Scientist: The target is exodeoxyribonuclease III from Pseudomonadota: MRIATWNVNSLRVRHEQVLDWLETSAPDVLALQETKLTDDQFPIVDVAEAGYCAAYSGQRAYNGVALLSRRPPTEVVTDIPQFDDPQRRILAATIEGVRVVNLYVVNGSEVGSDKYEYKLHWLGRVTEYLATELRRHRYLVVLGDFNIAPTDLDVYDPELCRERILCSTPEREALRALLNVGLEDVFRRLHPEEPGFTWWDYRSAAFRRNLGLRIDLILASHALAQRATACEVDPAPRRLPRPSDHAPVWADFDLDTSG

The starting binder is a nanobody, numbered sequentially along its chain: QVQLVESGGGSVQAGGSLRLSCAASGNRDDLDAMGWFRQGPGKEREGVASIRLDDDIAYYTDSVKGRFTISQDNAKNTIYLQMNSLKPEDTAMYFCAGGLAYYGDDIRPSDFDYWGRGTQVTVSS

Modelled complex:
Amino acid sequence: MRIATWNVNSLRVRHEQVLDWLETSAPDVLALQETKLTDDQFPIVDVAEAGYCAAYSGQRAYNGVALLSRRPPTEVVTDIPQFDDPQRRILAATIEGVRVVNLYVVNGSEVGSDKYEYKLHWLGRVTEYLATELRRHRYLVVLGDFNIAPTDLDVYDPELCRERILCSTPEREALRALLNVGLEDVFRRLHPEEPGFTWWDYRSAAFRRNLGLRIDLILASHALAQRATACEVDPAPRRLPRPSDHAPVWADFDLDTSG
Amino acid sequence: QVQLVESGGGSVQAGGSLRLSCAASGNRDDLDAMGWFRQGPGKEREGVASIRLDDDIAYYTDSVKGRFTISQDNAKNTIYLQMNSLKPEDTAMYFCAGGLAYYGDDIRPSDFDYWGRGTQVTVSS
Repeated sequence: MRIATWNVNSLRVRHEQVLDWLETSAPDVLALQETKLTDDQFPIVDVAEAGYCAAYSGQRAYNGVALLSRRPPTEVVTDIPQFDDPQRRILAATIEGVRVVNLYVVNGSEVGSDKYEYKLHWLGRVTEYLATELRRHRYLVVLGDFNIAPTDLDVYDPELCRERILCSTPEREALRALLNVGLEDVFRRLHPEEPGFTWWDYRSAAFRRNLGLRIDLILASHALAQRATACEVDPAPRRLPRPSDHAPVWADFDLDTSG
Repeated sequence: QVQLVESGGGSVQAGGSLRLSCAASGNRDDLDAMGWFRQGPGKEREGVASIRLDDDIAYYTDSVKGRFTISQDNAKNTIYLQMNSLKPEDTAMYFCAGGLAYYGDDIRPSDFDYWGRGTQVTVSS
């Protein structure tokens, strides 16, 4: 089972790139972030013609999340229970026996800002939700744009980035608390020494110079992580005209389907 | 759909000032960036200035740095180009542009999705 995540930085702009990627990579599940579309604007017909079901939760101009899958999603959740947040940043569904939680974590703008404090609060509430989901689902994947580089290995210049947004101690502690509910970082499990950057600034030729961060993650419950056979970053879409600033990340899981 | 309408062009003596305006209508909230481009006689369209609408981060082409200022008024859905210390070389048709995505510090026509019809600026020596 191949499960992938991609912050597309506008699905309206990247629509054709997404359809091309679905064709070439053929994932069983693709999680999208920053769709920047309302639900009425979601390209459901084109996605269906590509052979995918869709669940989506969007808003105008900002944010927006979707799950594209070969098989129909069930138990679709677009909000954290008892946390009525208008920002469209979370979408959860069950697909072929795997609980999939797609996150677009708050960027936070700069350390100490109101958006930064909102980020930390939002992560705390998501962590509580994930703990509940782990009690109900043995196979859980939590993926998306976490807007946090987990360690210094995940940053092109740790000294330059130290204690700045995406790399601050409170953000990394929040991510660690989230992992401690029972999740493993699949890429890092399989690649203990590779930087694995997933995002490069558009400015200063950062992609060509490989000045990146690993902020797009695939986290799996311990039971599911033990079945991971591959996890890779696909930088090819970053080389296209008008690319997203993020690259897709995918993981393969060897699931027993013989029931 | 986004519509962009420029105004404020005209003729001015070298050393003078002009302020261009670009009013955005329609689905303007879909834009991440706006900018100004110009096209002189027999020349290709070139970037002048851009602004990221979320936080007002602005970029300028080297030939206008220190002389031109891009700004926005969110209440009026309008961006401005304040042009000071104008030179004859600044003579051009000036175009407002809007982009659905922001692509950093380069100001390239291919990164913008919507265009105004332009306003003429003529600087006499």

Colleague: All structures and binding outcomes here are computed from models of the complex, not measured.

Scientist: Could D32G cost the binder some of its grip on the target?

Colleague: Yes, the predicted grip loosens sharply. D32, in CDR1, forms a salt bridge with the target's K36. Glycine has no side chain to pair with that lysine, and the variant has no reliable docking position, which suggests the bridge helps anchor the binder. We keep D32.

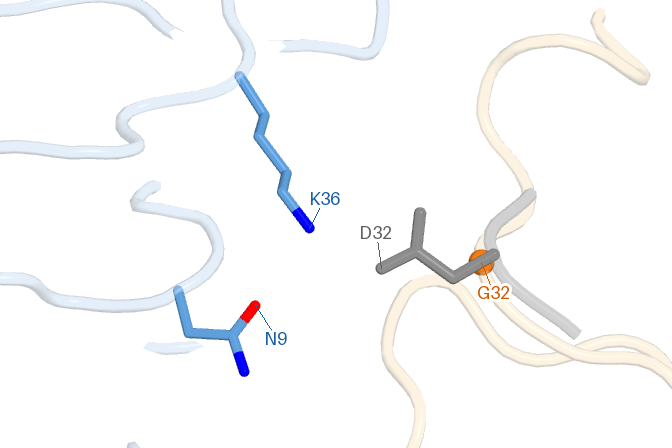
D32G beside target N9 and K36, with the old side chain in gray, the new residue in orange and target residues in blue. Throughout, dashed lines are the polar contacts of just the one model drawn; some don't hold up in repeat predictions, and the text doesn't count them.

Scientist: Should D105E go into the affinity-maturation round?

Colleague: Yes, it is predicted to boost binding. In CDR3, D105 rests against the target's R203. Glutamate keeps that contact and adds a hydrogen bond to the backbone of target S204. It carries the same charge on a side chain one carbon longer, so the extra reach is the likely benefit. The D105E variant becomes the parent sequence, the one we build on and compare against.

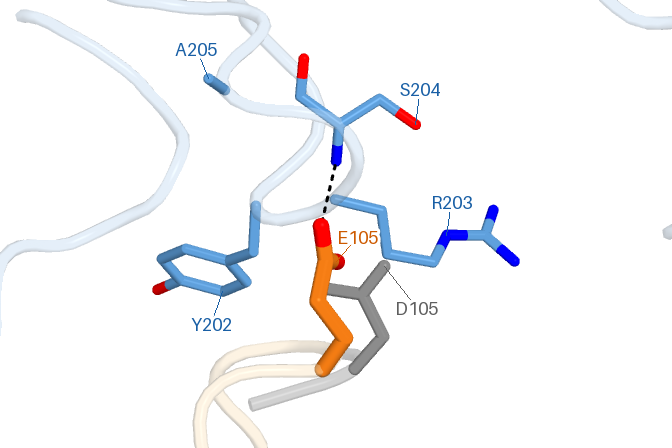
D105E with target Y202, R203, S204 and A205.

Scientist: Should I expect A101D to leave binding to the target intact, or change it?

Colleague: Expect a large change for the worse. A101 in CDR3 only grazes the target's N9, V13 and R14, and with aspartate the model finds no convincing complex. An acid near an arginine looks attractive, but this spot may be too cramped for a carboxylate, or too sheltered from water. The substitution is dropped.

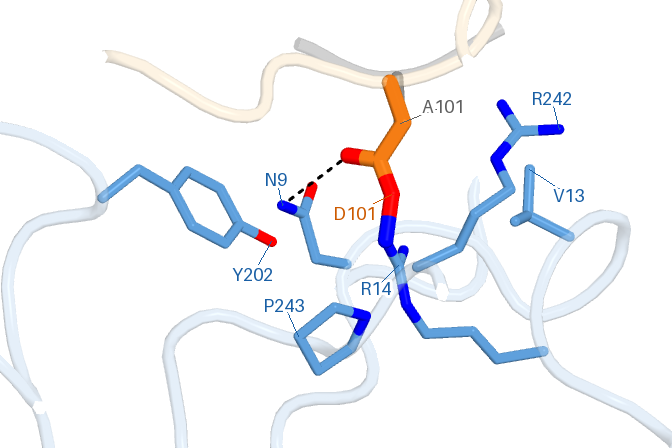
A101D among target N9, V13, R14, Y202, R242 and P243.

Scientist: I'm thinking about Y103F for the binder. Is it worth it?

Colleague: Probably not; binding is predicted to fall steeply. Y103 in CDR3 hydrogen-bonds to the target's R14 and R242, and lies against both of them as well as Y202 and P243. Phenylalanine keeps the ring but lacks the hydroxyl, and its placement on the target becomes uncertain. I infer that the ring alone is not enough here, so tyrosine stays.

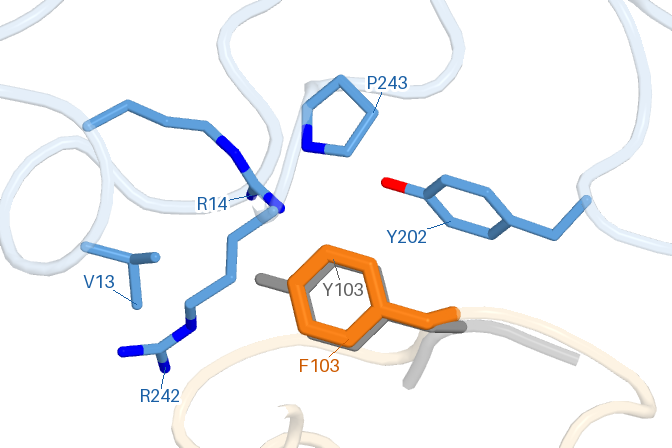
Y103F surrounded by target V13, R14, Y202, R242 and P243.

Scientist: Is the Y114E variant predicted to strengthen or weaken binding?

Colleague: It is predicted to weaken it greatly. Y114 in CDR3 only brushes the target's R12, and glutamate makes no lasting contact with the target at all. Losing so light a touch hardly explains the drop. The ring may support the binder's own loop, but that is conjecture. We keep Y114.

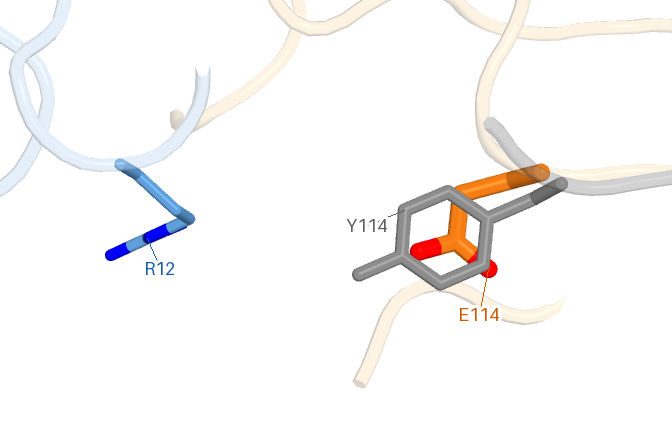
Y114E near target R12.

Scientist: Could S110E loosen the binder's hold?

Colleague: No, the modelled hold stays about as before. S110 in CDR3 is at the fringe of the interface, just within reach of the target's R242. Glutamate is equally peripheral and forms no salt bridge, so the complementary charge seems to go unused. The parent sequence is unchanged.

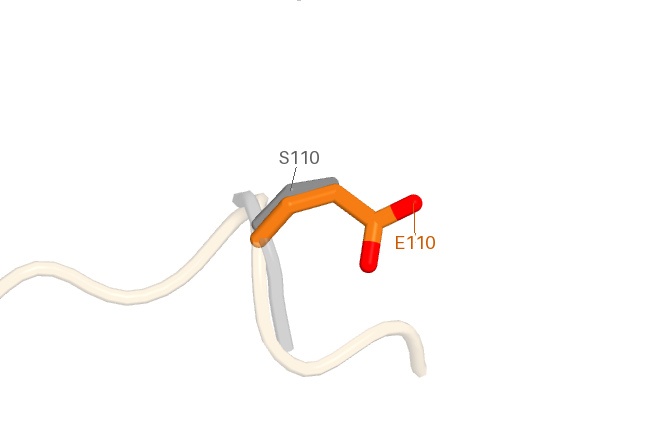
S110E, with no target residue close enough to be drawn.

Scientist: Should S110K go into affinity maturation?

Colleague: No, it is predicted to undermine binding. Where serine skims the target's R242, lysine skims both R242 and P241 without making a firm interaction. A positive charge near arginine could be unwelcome, but such faint contacts don't establish the cause. Serine stays.

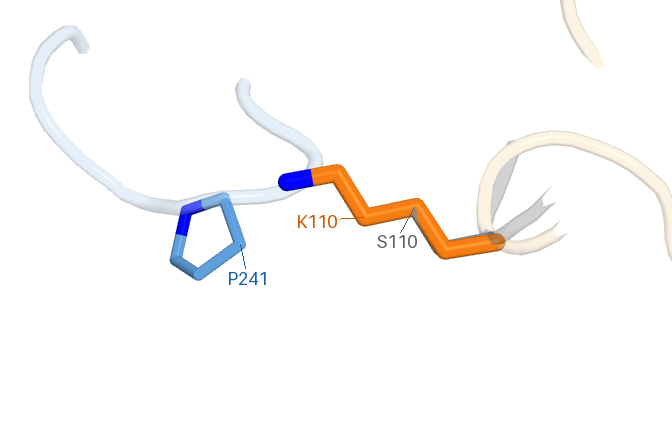
S110K near target P241.

Scientist: Would A101S leave binding intact, or change it?

Colleague: Change it for the better, according to the prediction. Alanine's glancing contacts give way to hydrogen bonds with the target's R14 and the backbone of its N9. Serine adds only a hydroxyl, so it plausibly reaches these polar partners without aspartate's bulk or charge. A101S joins D105E in the parent sequence.

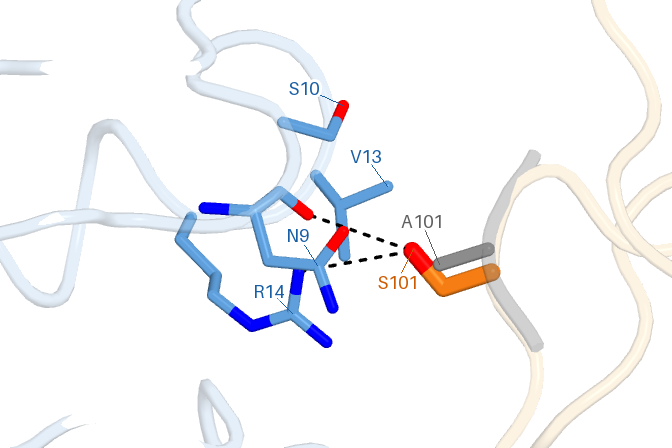
A101S with target N9, S10, V13 and R14.

Scientist: What about S101G next? Is that worth making?

Colleague: Probably not; a large loss of binding is predicted. Glycine cannot make serine's side-chain hydrogen bonds to target N9 and R14, and no dependable binding arrangement emerges. Alanine lacked those bonds too and still docked, so glycine may also leave a gap or make CDR3 too flexible. We keep S101.

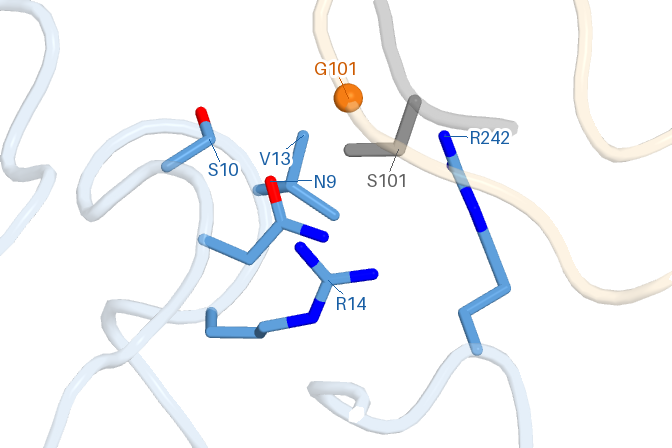
S101G with target N9, S10, V13, R14 and R242.

Scientist: Does the prediction have S110Q strengthening or weakening binding?

Colleague: Weakening it, by a wide margin. Glutamine, like serine, makes only marginal contact with the target's R242, so the contacts don't explain this result. Charge repulsion can't be the general explanation at this position, since glutamine is neutral. Nor can size, since the similarly sized glutamate was tolerated, albeit in an earlier parent sequence. S110 remains.

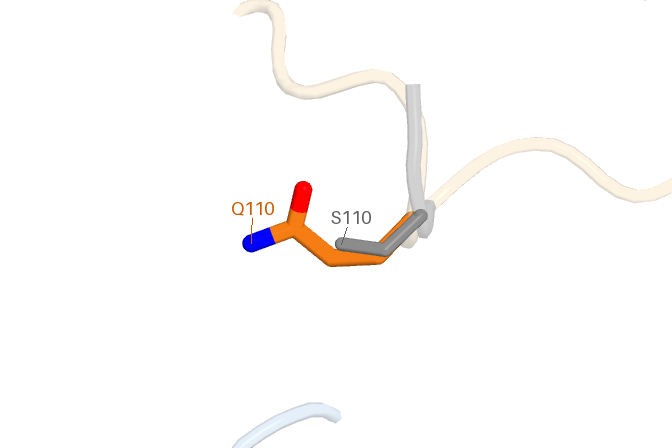
S110Q, with no target residue near enough to appear.

Scientist: Could D29E cost the binder some grip?

Colleague: No, the computed grip is much the same. D29 in CDR1 lightly touches the target's A61, while the longer glutamate lies along target R60 and forms a salt bridge with it. That gain may be offset by the cost of pulling charged groups away from water and fixing a flexible side chain. The substitution isn't carried forward.

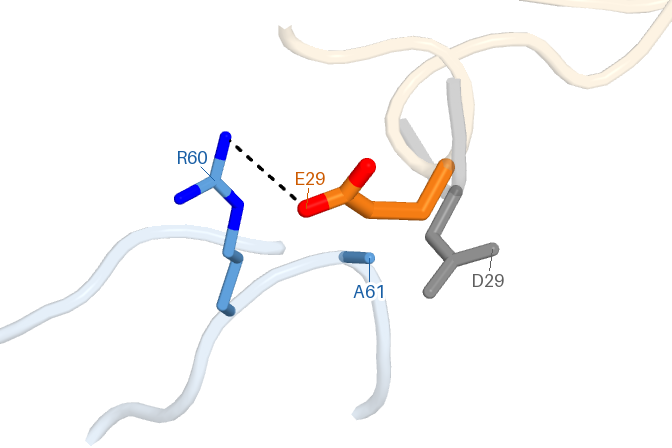
D29E beside target R60 and A61.

Scientist: Does D32L belong in the maturation round?

Colleague: No, it is predicted to damage binding severely. Leucine is close to aspartate in size but cannot form the salt bridge with target K36, and the model no longer places the binder with any certainty. With both glycine and leucine faring badly, the carboxylate is probably what this position needs. D32 stays.

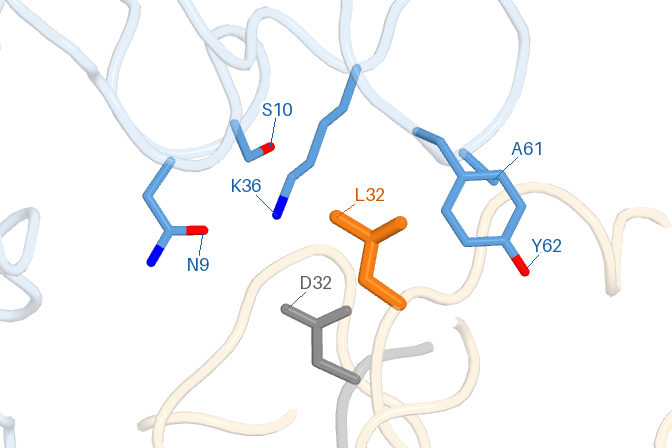
D32L with target N9, S10, K36, A61 and Y62.

Scientist: Should I expect R52M to preserve binding, or alter it?

Colleague: Expect it to alter binding, much for the worse. R52 in CDR2 sits close to the target's R203, putting like charges together. Methionine would remove that repulsion, yet the variant has no well-defined bound position. The target contacts don't account for this; perhaps the arginine helps organize the binder's own loops. We retain R52.

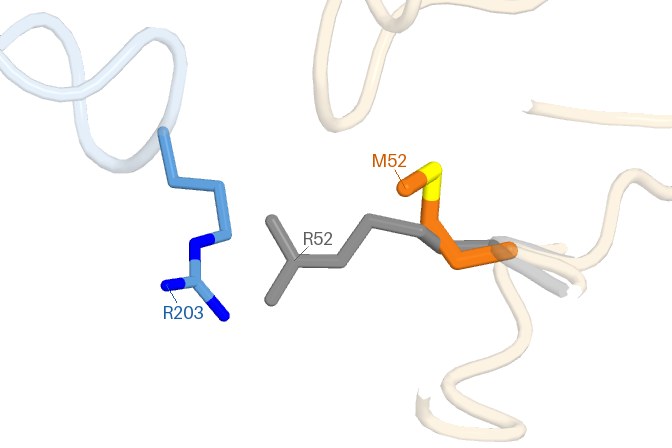
R52M near target R203.

Scientist: I'm considering Y102F. Is it worthwhile?

Colleague: Not for binding; little change is expected. Y102 in CDR3 has only slight contact with the target's Y202 and R203, and phenylalanine settles against R203. This hydroxyl makes no hydrogen bond to the target in the current parent sequence, which may be why it is dispensable while Y103's is not. Tyrosine stays.

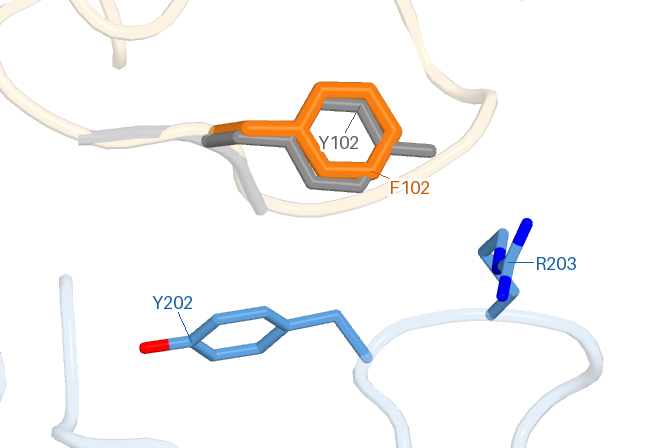
Y102F with target Y202 and R203.

Scientist: Is Y59D predicted to make binding stronger or weaker?

Colleague: Stronger. Y59 in CDR2 scarcely reaches the target's R203, whereas aspartate forms a salt bridge with it. Other contacts shift too: binder Y102 gains a hydrogen bond to R203, binder Y114 gains one to target R12, and binder R52 is no longer close to R203's like charge. Giving that arginine an acidic partner seems to settle the wider interface, though the bridge can't be credited separately from those shifts. Y59D enters the parent sequence.

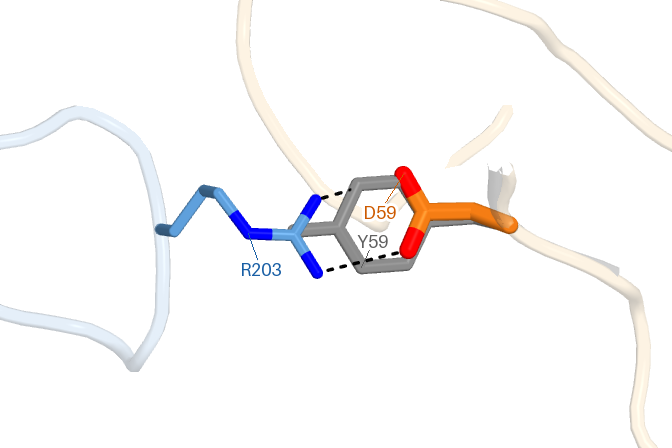
Y59D beside target R203.

Scientist: Might D30Y weaken the binder's grip?

Colleague: No, the predicted grip is about unchanged. D30 in CDR1 forms salt bridges with the target's R12 and R60. Tyrosine instead lies against R12, R60 and A61, and hydrogen-bonds to target Q41. Meanwhile, binder D29 takes up a salt bridge with R60 and leans on A61, while binder Y114 loses its bond to R12. The gains and losses appear to balance, and we keep D30.

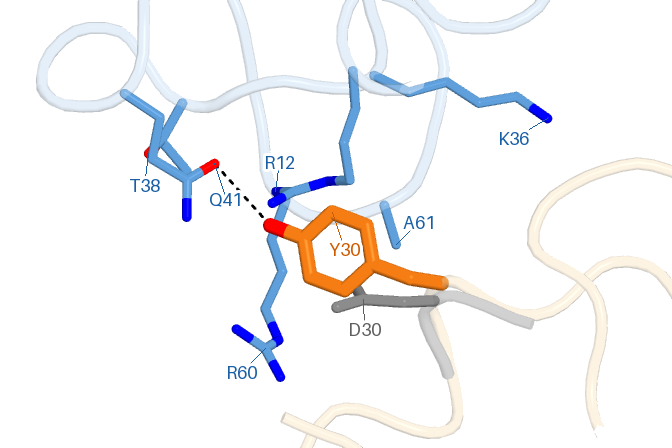
D30Y with target R12, K36, T38, Q41, R60 and A61.

Scientist: Should L100H go forward into affinity maturation?

Colleague: No, it is predicted to undermine binding badly. L100 in CDR3 nestles against the target's R12 and V13, and the histidine variant yields no trustworthy complex. Leucine probably suits the nonpolar surface offered by valine and the arginine's carbon chain better than a flat, polar ring does. L100 stays.

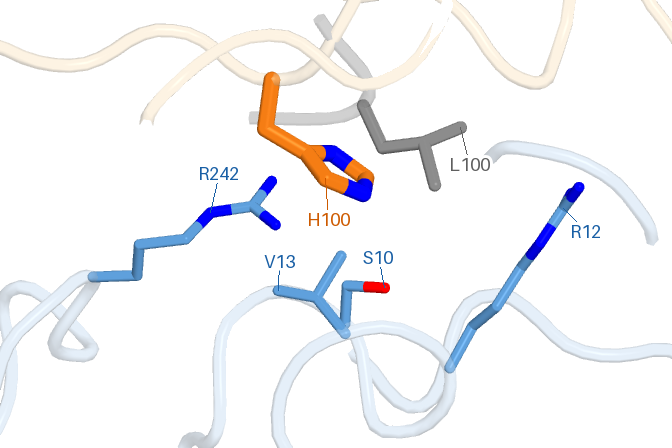
L100H laid onto the earlier design's pose, with target S10, R12, V13 and R242.

Scientist: Which design comes out best overall?

Colleague: The Y59D/A101S/D105E variant, which has a confidently modelled interface and is predicted to bind far better than the starting nanobody. Its sequence is: QVQLVESGGGSVQAGGSLRLSCAASGNRDDLDAMGWFRQGPGKEREGVASIRLDDDIADYTDSVKGRFTISQDNAKNTIYLQMNSLKPEDTAMYFCAGGLSYYGEDIRPSDFDYWGRGTQVTVSS

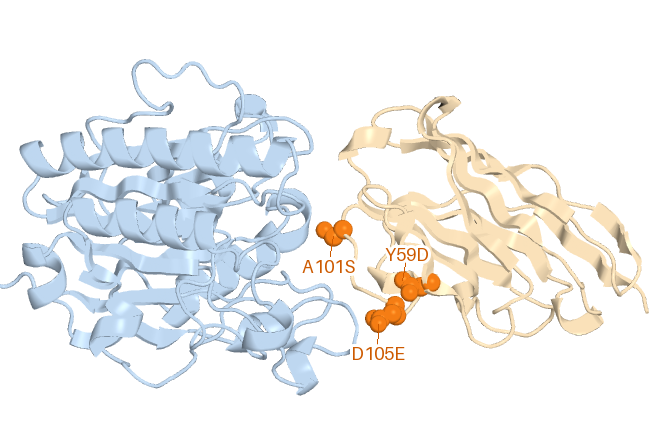
The whole final complex, with the target in pale blue, the binder in pale orange and the side chains that differ from the start as orange spheres.

Scientist: So what does this target want from a binder?

Colleague: The site is rich in positive charge, and the predictions favor acids and hydroxyls placed where they can reach a partner. Binder D32 pairs with target K36, and binder D59 with target R203. At binder position 105, glutamate is favored over aspartate and reaches the backbone of target S204. Binder D113 also pairs with target R242, and binder I57 rests on R203, though no step tests either.

In CDR3, the predictions favor nonpolar leucine at 100 against target R12 and V13, and a small hydroxyl side chain at 101 for target R14. At 103 they favor tyrosine, with its hydrogen bonds to target R14 and R242 and its ring against Y202 and P243. There is more latitude at binder positions 29, 30 and 102, where glutamate, tyrosine and phenylalanine, respectively, leave predicted binding about the same.

The predictions argue against removing the binder's acid at 32 or hydroxyl at 103, and against histidine at 100, aspartate or glycine at 101, and lysine or glutamine at 110. They also favor keeping binder R52 and Y114, whose importance their target contacts don't explain. Above all, avoid adding an acid merely because a target arginine is nearby: that is predicted to help at 59, do little at 110, and cost a great deal at 101 and 114.